Antibody mutations tried against a DUF4265 domain-containing protein

The target is a DUF4265 domain-containing protein from Bacteroidota.

Target sequence: MDKKVILTYYDVEDKLAEEVLWIEPINEKVTYQVKSIPFFAPNIAYNDIIAVEEDNGHLYFDDIVEASEHSTIQIVFFKKEKIVEVLKDIETLKCSWEGMHEQKLLAIDVSPEINYKEIRDYLEKQFENKIFDYKEACLSEKHLNDLK

Starting antibody Fv, heavy (H:) and light (L:) chains, each numbered sequentially: VH: EVKLHQSGAELVNPGASVKISCKAPGYSFGGFFIEWVKQRPGHGLEWIGEIYPKRGYSNYNEKFKDKATFTADTSSNTAYMQLSSLTSDDSAVYYCAKLGEGYWGQGTTVTVSS VL: DIELTQSPSSMYASLGERVTITCKASQDVFKYLNWFQQKPGKSPKTLIYHASKLADGVPSRFSGSGSGQDYSLIISSLEFEDMGIYYCLQSFIEPLTFGGGTKLELK

Modelled complex:
């Protein structure tokens, strides 16, 4: 059965905020694996193995136990009219995504087998063309090495 | 919860400019869009446009591109709309909003004297 | 631009009556259709977002339905405080556009 974890982070205005992610237990409820893509929280990626703290029946993020080598990109579109085109591009680049249309948000999961240089070049081109703003919320060591 | 607080009513002369403020204290600002809406009695509601304060990027309804100018001050969590070259057609209530999320400011009445 | 056509433009209804207001979009808005209420001299109050989701603090007598181009706001049993003007709004694509409004008055 899937569970939820609460991540606490500082938003763009340095205010404390919370985001909820889906997780699955790994080792008899000792560790959990991240199973959704964060829209806001930094420094966490899909399939990361994490430790949690329980408080009043809620699970809170504690620490990364094992990095999955996935990366997380967080996008804000300037116009909704560009969203469908970008989704097609993201799927062509073999990335998974989750979206929030009203907020113009897109969260992208970049799996370890993908060459990140192609992703970075795409992201920067879209930013320069005023399609969207983006944040590399979590870059894995594998993906950082792709940029060398 | 988002609370959008707008500046007070304005009485202005034709040909002048006016600047309306919209503040969202205690809530996330700079990472999302703030939208502006015009309401005239008997003319319904019109979307003027929106601003993304983090980058200062604005989207204008083509109808208003020569009338309205958006700015923002992320340090004070305040968005601004300036209306220029005012005429009687600009007399209206103006709202700031986060329309997709259903949040509305209290409105600012602008009256352009004859 | 997406045009929203509301029907009726005005109506009279009795307390306890079921009221239905419709909004037709000129193209598919994929349920990015909101309903809000405005009383004289007041700012708008959102009732329904994403076609059918009830906004926080809104009485359960309000509901929304629809998809594609055709949407409805329903008040299951009219209350005195429900008098005012009702608008639809599409938030699918820029420019965001509004219906012409429906004035609801007590019979």
């Amino acid at each position: 059965m899937d569970k939820k974890v609460i991540l606490t982070y500082y938003d763009v205005e340095d205010k404390l905020a919370e985001e909820v992610l889906w997780i699955e237990p790994i080792n008899e409820k000792v560790t959990y694996q991240v199973k959704s893509i964060p829209f806001f929280a930094p420094n966490i990626a899909y399939n990361d193995i994490i430790a949690v703290e329980e408080d009043n029946g809620h699970l809170y993020f504690d620490d990364i136990v094992e990095a999955s080598e996935h990366s997380t990109i967080q996008i804000v579109f300037f116009k909704k009219e560009k969203i469908v085109e970008v989704l097609k591009d993201i799927e062509t680049l073999k990335c998974s995504w989750e979206g929030m249309h009203e907020q113009k948000l897109l969260a992208i999961d970049v799996s370890p087998e993908i060459n990140y240089k192609e992703i970075r070049d795409y992201l920067e081109k879209q930013f320069e063309n005023k399609i969207f703003d983006y944040k590399e919320a979590c870059l894995s060591e594998k993906h950082l090495n792709d940029l060398k | 919860e988002v609370k959008l607080h707008q500046s007070g009513a304005e009485l202005v002369n034709p040909g002048a400019s006016v600047k309306i403020s919209c503040k969202a204290p205690g809530y996330s600002f700079g990472g999302f869009f703030i939208e502006w809406v015009k309401q005239r009695p008997g003319h319904g509601l019109e979307w003027i446009g929106e601003i993304y304060p983090k980058r200062g990027y604005s989207n204008y309804n083509e109808k208003f591109k020569d009338k309205a100018t958006f700015t923002a001050d992320t340090s004070s969590n305040t968005a601004y709309m300036q209306l220029s070259s005012l005429t009687s057609d600009d007399s209206a209530v103006y709202y700031c909003a986060k329309l997709g999320e259903g949040y509305w400011g209290q409105g600012t009445t602008v009256t352009v004297s004859s | 631009d997406i045009e929203l056509t509301q029907s009726p433009s005005s109506m009279y209804a009795s307390l306890g009556e079921r009221v239905t207001i419709t909004c037709k979009a000129s193209q598919d808005v994929f349920k990015y259709l909101n309903w809000f209420q405005q009383k004289p001299g007041k700012s708008p109050k959102t009732l329904i977002y994403h076609a059918s989701k009830l906004a926080d603090g809104v009485p359960s007598r309000f509901s929304g339905s629809g998809s594609g181009q055709d949407y409805s706001l329903i008040i299951s049993s009219l209350e005195f405080e429900d008098m005012g003007i009702y608008y639809c709004l599409q938030s699918f694509i820029e420019p965001l556009t509004f219906g012409g409004g429906t004035k609801l008055e007590l019979k």

Every structure and binding effect described here was computed, not measured in a laboratory.

The first step paired H:N59S in CDR-H2 with L:F92I in CDR-L3. The pair was predicted to be strongly damaging, so the starting design was kept. H:Asn59 had made a side-chain hydrogen bond to the backbone of the target's Phe78 and packed against Lys79. L:Phe92 had packed on His101, with a backbone hydrogen bond to the same residue. The model gave no trustworthy pose for the variant. Serine is shorter than asparagine and isoleucine has no aromatic ring, so either contact may have suffered; the two effects cannot be separated.

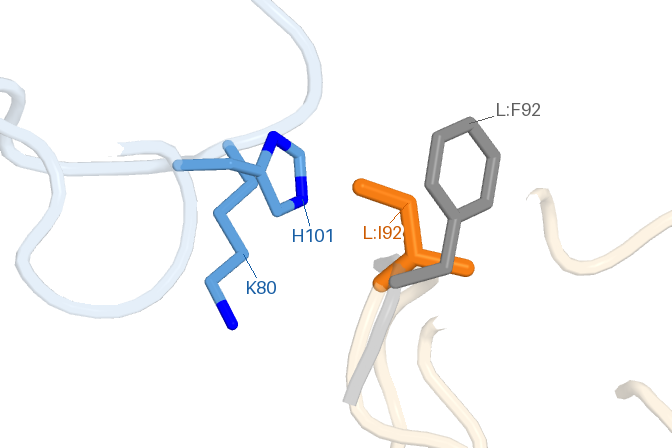
L:F92I laid onto the earlier design's pose, with the old side chain in gray, the new one in orange and the target's Lys80 and His101 in blue. Here and below, any dashes link polar atoms that lie close in one sampled model; the text goes by what most predictions agree on, which may be fewer bonds.

The next step was a single mutation in CDR-L1, L:Y32N. Predicted affinity fell sharply, and the starting design stayed in place. L:Tyr32 had packed on the target's His101 and Glu102. Asparagine is smaller and has no aromatic ring, so it probably could not replace that packing. The variant's pose was too uncertain to show what contacts remained.

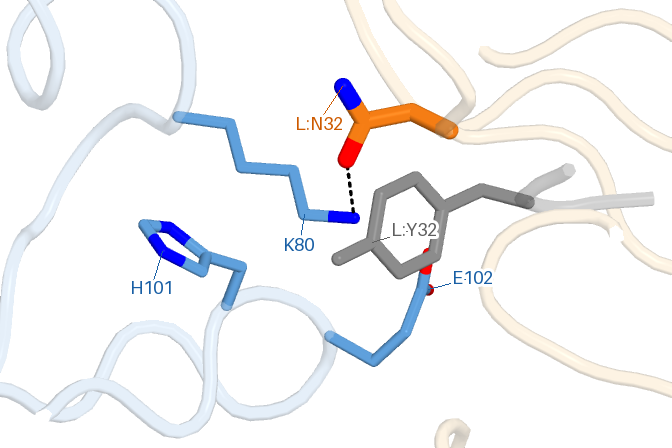
L:Y32N beside the target's Lys80, His101 and Glu102.

H:Y57M in CDR-H2 was then combined with L:Y32T in CDR-L1. The combination was computed to be highly unfavorable and was dropped. H:Tyr57 had packed on the target's Phe78 and Lys130, while L:Tyr32 had covered His101 and Glu102. Again, no reliable pose emerged. Threonine, like asparagine before it, lacks the aromatic ring at L:32, which may account for part of the loss; the share due to H:Y57M is unknown.

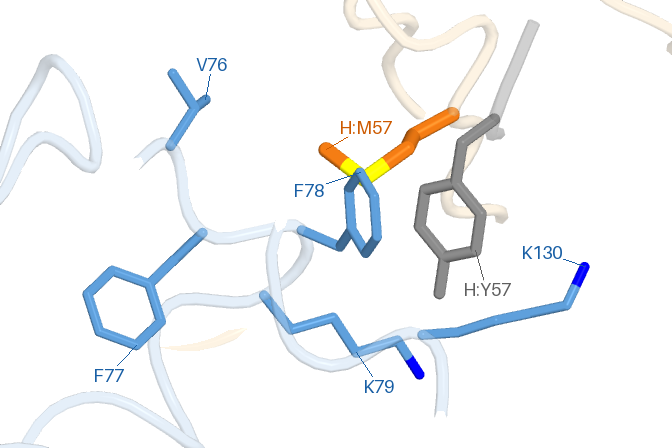
H:Y57M laid onto the earlier design's pose, near the target's Val76, Phe77, Phe78, Lys79 and Lys130.

H:Y27P in CDR-H1 and L:E94D in CDR-L3 came next. Predicted binding was greatly reduced, and neither mutation was kept. H:Tyr27 had only grazed the target's Glu13. L:Glu94 had done more: it packed on Lys79 and Lys80, made a side-chain hydrogen bond to the backbone of Lys80 and formed a salt bridge with Lys104. Aspartate keeps the negative charge but is shorter, so it may not have reached as well. With no dependable pose, and a proline introduced at the same time, that remains a guess.

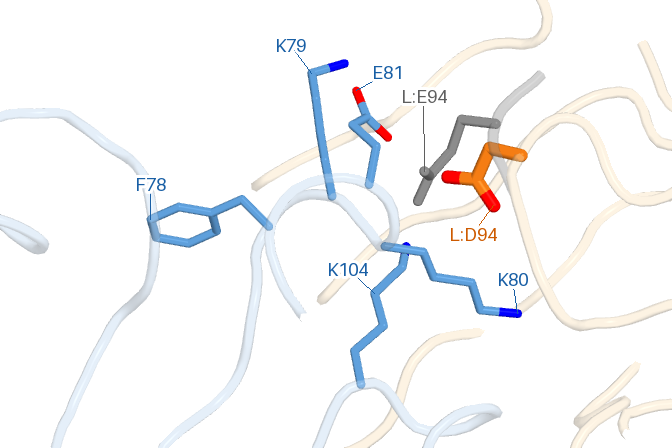
L:E94D with the target's Phe78, Lys79, Lys80, Glu81 and Lys104.

The following step changed one residue in CDR-H1, H:F32L. It was predicted to be strongly advantageous and became the best design so far. H:Phe32 had packed on the target's Phe40 and Gln103; H:Leu32 packed on Leu105 instead. H:Glu101 also lost its hydrogen bond to Gln103. Leucine against leucine is a sensible greasy match, but the contacts alone do not explain so large a gain.

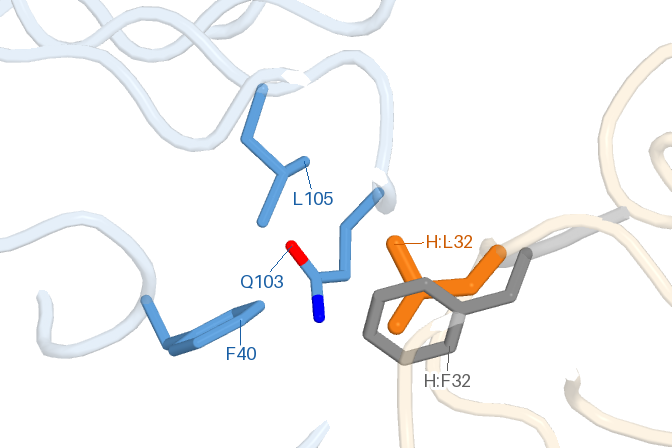
H:F32L near the target's Phe40, Gln103 and Leu105.

With H:Leu32 in place, H:K54Y in CDR-H2 was tried together with L:S91Y in CDR-L3. This was computed to be very unfavorable, and both were discarded. H:Lys54 had formed a salt bridge with the target's Asp133; H:Tyr54 packed on Val12 instead. L:Tyr91 kept the backbone hydrogen bond to Lys80, added one to His101 and packed on both His101 and Glu102, but the side-chain hydrogen bond to Glu102 disappeared. Packing by H:Asn77 on Glu13 and by L:Tyr32 on Glu102 was lost too. The missing charge pair at Asp133 is a likely contributor, though not an isolated one.

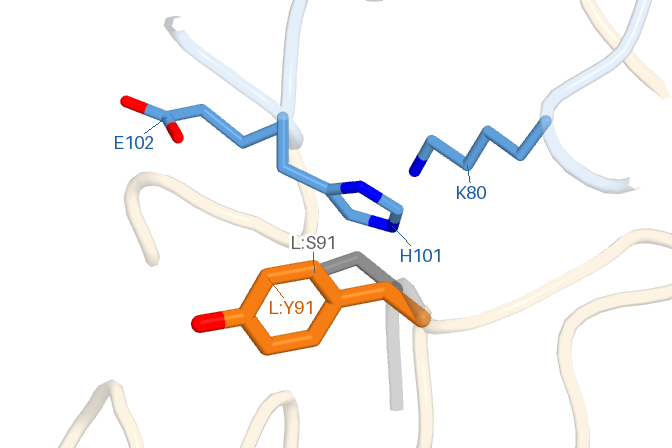
L:S91Y beside the target's Lys80, His101 and Glu102.

H:S28N in CDR-H1 and L:S91Q in CDR-L3 were introduced together. Predicted affinity rose, and both mutations were carried forward. H:Ser28 had packed on the target's Glu13; H:Asn28 packed on Phe40 and gained a backbone hydrogen bond to Asp11. L:Gln91 kept its backbone hydrogen bond to Lys80, gained another to His101 and still packed on Glu102, while giving up the serine's hydrogen bond there. The added polar contacts may have helped, but the pair leaves the credit shared.

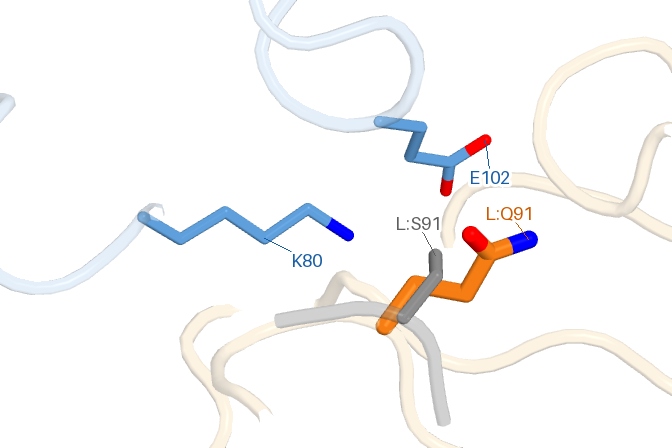
L:S91Q with the target's Lys80 and Glu102.

Next came H:G31E in CDR-H1 with H:E101L in CDR-H3. The pair was predicted to be advantageous, and the best design so far now included both. H:Gly31 had lightly touched the target's Val12 and Val76; H:Glu31 packed on Phe40 and Lys135 and formed a salt bridge with Lys135. H:Leu101 packed on Gln103, where the glutamate had made only slight contact. Elsewhere, H:Tyr27 and H:Asn77 gained hydrogen bonds to Glu18 and Lys15, while H:Phe29 and H:Gly30 lost backbone bonds to Glu13 and H:Leu32 left Leu105. The new opposite-charge pair is a plausible source of the gain.

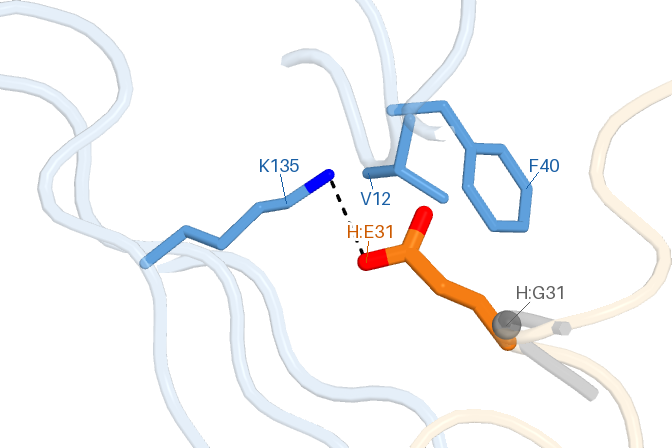
H:G31E near the target's Val12, Phe40 and Lys135.

H:E50K in CDR-H2 and L:I93T in CDR-L3 were tested next. Predicted binding was reduced severely, and the previous design was retained. H:Glu50 had formed a salt bridge with the target's Lys104; H:Lys50 instead made a hydrogen bond to the backbone of Phe78. L:Ile93 had packed on Glu81, and L:Thr93 hydrogen-bonded to it. The whole pose shifted, costing H:Tyr27 and H:Asn28 several contacts. Placing a positive charge near Lys104 probably hurt, though L:I93T may have contributed.

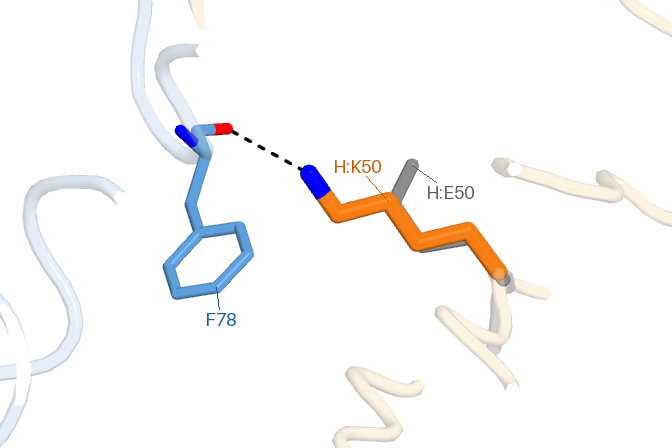
H:E50K, with the old binder laid onto the new pose, beside the target's Phe78.

H:Y57Q in CDR-H2 was joined with L:N34Q in CDR-L1. Predicted binding was essentially unchanged, so the mutations were not adopted. H:Gln57 still packed on the target's Phe78, as the tyrosine had. L:Asn34 had barely met Glu102, and L:Gln34 held no stable contact. Little was lost at either position, which fits the result.

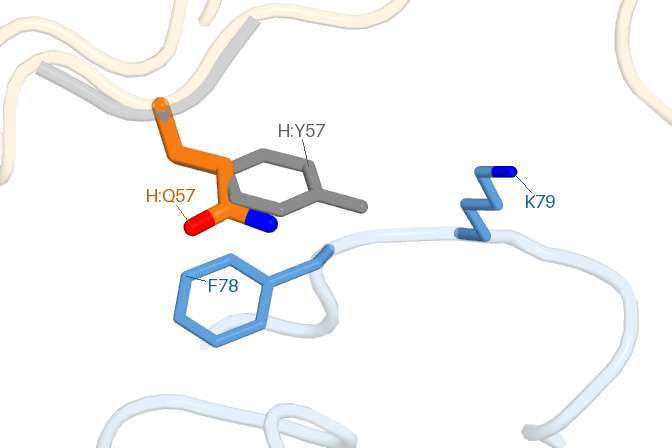
H:Y57Q near the target's Phe78 and Lys79.

H:N28K in CDR-H1 and H:N59D in CDR-H2 followed. They were predicted to be strongly damaging together, and neither was kept. H:Asn28 had hydrogen-bonded to the target's Tyr9; H:Lys28 lost that bond but kept its backbone bond to Asp11 and its packing on Phe40. H:Asp59 gave up the hydrogen bond to the backbone of Phe78 for a salt bridge with Lys79. H:Tyr27 also lost its bond to Glu18. The lost polar contacts may outweigh the new charge pair, but the pair does not show which mutation mattered more.

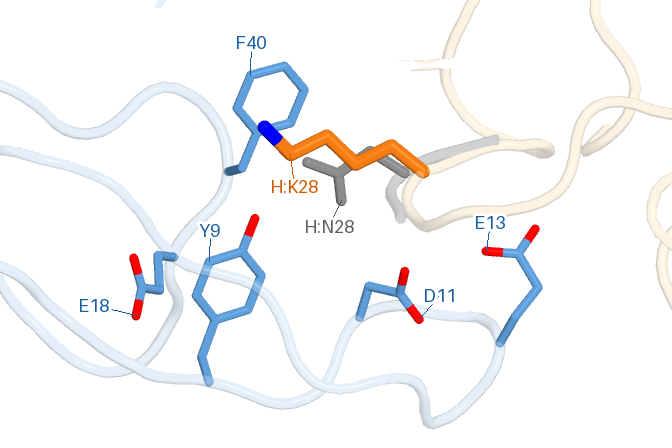
H:N28K with the target's Tyr9, Asp11, Glu13, Glu18 and Phe40.

The next pair was H:F33W in CDR-H1 and L:I93V in CDR-L3. It was computed to be highly unfavorable, leaving the best design so far unchanged. H:Phe33 had packed on the target's Phe78 and Lys104; H:Trp33 packed on Val76 and Lys104. L:Val93 still packed on Glu81. Meanwhile H:Tyr52 lost its contacts with Phe78 and Asp133, only partly offset by H:Tyr57 reaching Asp133. The bulkier tryptophan may have disturbed its neighbors.

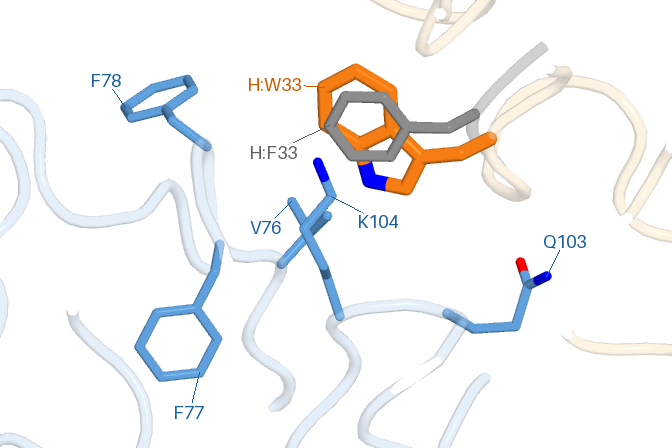
H:F33W beside the target's Val76, Phe77, Phe78, Gln103 and Lys104.

Position 33 was then changed alone, by H:F33R. Predicted affinity dropped steeply, and phenylalanine stayed. No convincing pose was found, so the replacement contacts are unknown. Arginine puts a positive charge where phenylalanine had packed on the target's Phe78 and Lys104, and repulsion from that lysine is a reasonable suspicion.

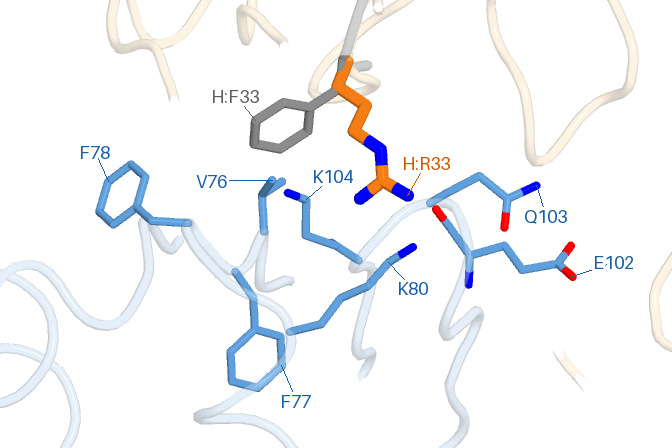
H:F33R laid onto the earlier design's pose, near the target's Val76, Phe77, Phe78, Lys80, Glu102, Gln103 and Lys104.

H:N28S and H:E31R, both in CDR-H1, were made together. Predicted binding was reduced, and both were rejected. H:Ser28 kept only a faint contact with the target's Asp11, losing the hydrogen bonds to Tyr9 and Asp11 and the packing on Phe40. H:Arg31 lost the salt bridge with Lys135, turning instead to Gln74, Val76 and the backbone of Phe39. Arginine and Lys135 carry like charges, which probably worked against the swap.

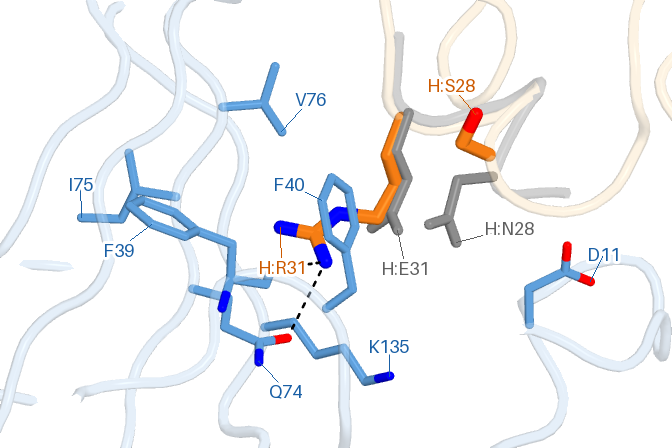
H:N28S and H:E31R with the target's Asp11, Phe39, Phe40, Gln74, Ile75, Val76 and Lys135.

H:Y27W in CDR-H1 was paired with L:I93L in CDR-L3. The pair was predicted to be tolerated, with no meaningful change, and was not carried forward. H:Tyr27 had packed on the target's Ala17 and hydrogen-bonded to the backbone of Glu18; H:Trp27 packed on both and bonded to the backbone of Leu16. L:Leu93 packed on Lys80 as well as Glu81. Both swaps preserved the general character of the side chain, consistent with a neutral result.

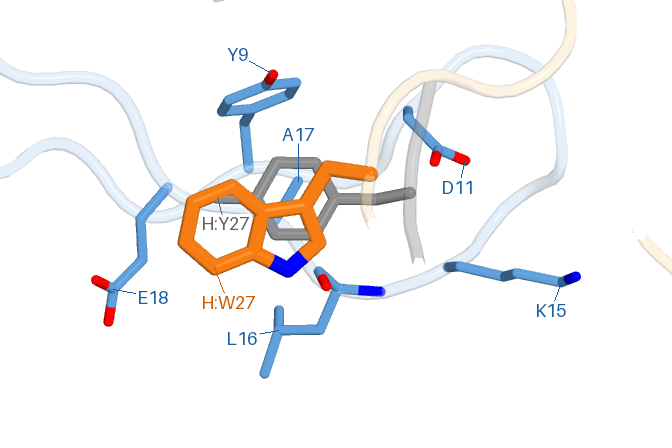
H:Y27W near the target's Tyr9, Asp11, Lys15, Leu16, Ala17 and Glu18.

H:G30H in CDR-H1 and H:Y52K in CDR-H2 were tried together. They were computed to be very unfavorable, and the design was left as it was. H:Gly30 had no steady contact with the target, but H:Tyr52 packed on Val76, Phe78 and Asp133 and hydrogen-bonded to Asp133. The variant's pose could not be trusted. Lysine could in principle pair with Asp133, but it lacks tyrosine's aromatic surface, which may be what was missed.

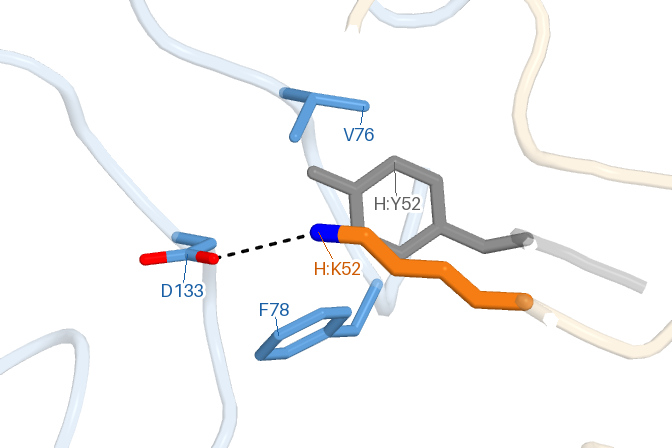
H:Y52K beside the target's Val76, Phe78 and Asp133.

The overall best design therefore carried H:S28N, H:G31E, H:F32L, H:E101L and L:S91Q, and its predicted affinity was far above that of the starting antibody.

Final antibody Fv, heavy and light chains: VH: EVKLHQSGAELVNPGASVKISCKAPGYNFGELFIEWVKQRPGHGLEWIGEIYPKRGYSNYNEKFKDKATFTADTSSNTAYMQLSSLTSDDSAVYYCAKLGLGYWGQGTTVTVSS VL: DIELTQSPSSMYASLGERVTITCKASQDVFKYLNWFQQKPGKSPKTLIYHASKLADGVPSRFSGSGSGQDYSLIISSLEFEDMGIYYCLQQFIEPLTFGGGTKLELK

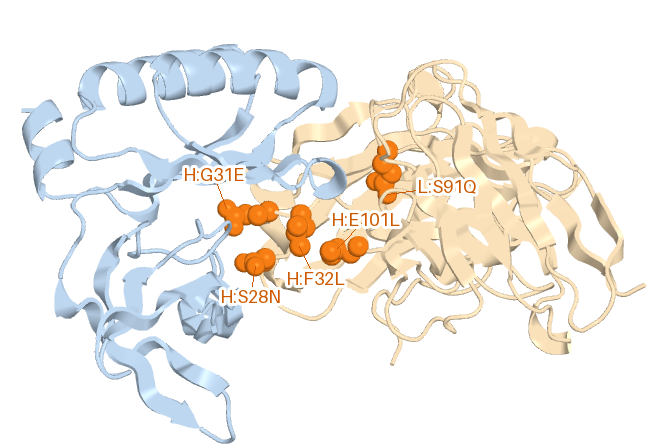
The whole final complex, with the target in pale blue, the binder in pale orange and the side chains that differ from the start as orange spheres.

The predictions favor a binder that matches this target's charges and covers its greasy patches. Facing Phe78 and Lys104, H:33 wants phenylalanine: arginine failed alone, and tryptophan failed in a pair. H:32 favors leucine over phenylalanine, the clearest single gain. L:32 favors tyrosine over His101 and Glu102; asparagine failed alone there, and threonine failed in a pair.

Other lessons are less certain because mutations came together. Negative side chains seem to suit H:50 and L:94 near Lys104, and H:31 near Lys135, so positive charge is best avoided at H:50 and H:31. H:Lys54 and H:Arg55 both pair with Asp133, and H:Tyr52 adds aromatic packing and a hydrogen bond there. Asparagine looks preferable at H:28 and H:59, where its polar contacts were lost or weakened in the variants whose poses could be read. Glutamine at L:91 and leucine at H:101 arrived in improved pairs, so their own value is unproven. H:57 and H:27 appear more forgiving: glutamine was tolerated at the first and tryptophan at the second, though methionine and proline appeared there in failed pairs.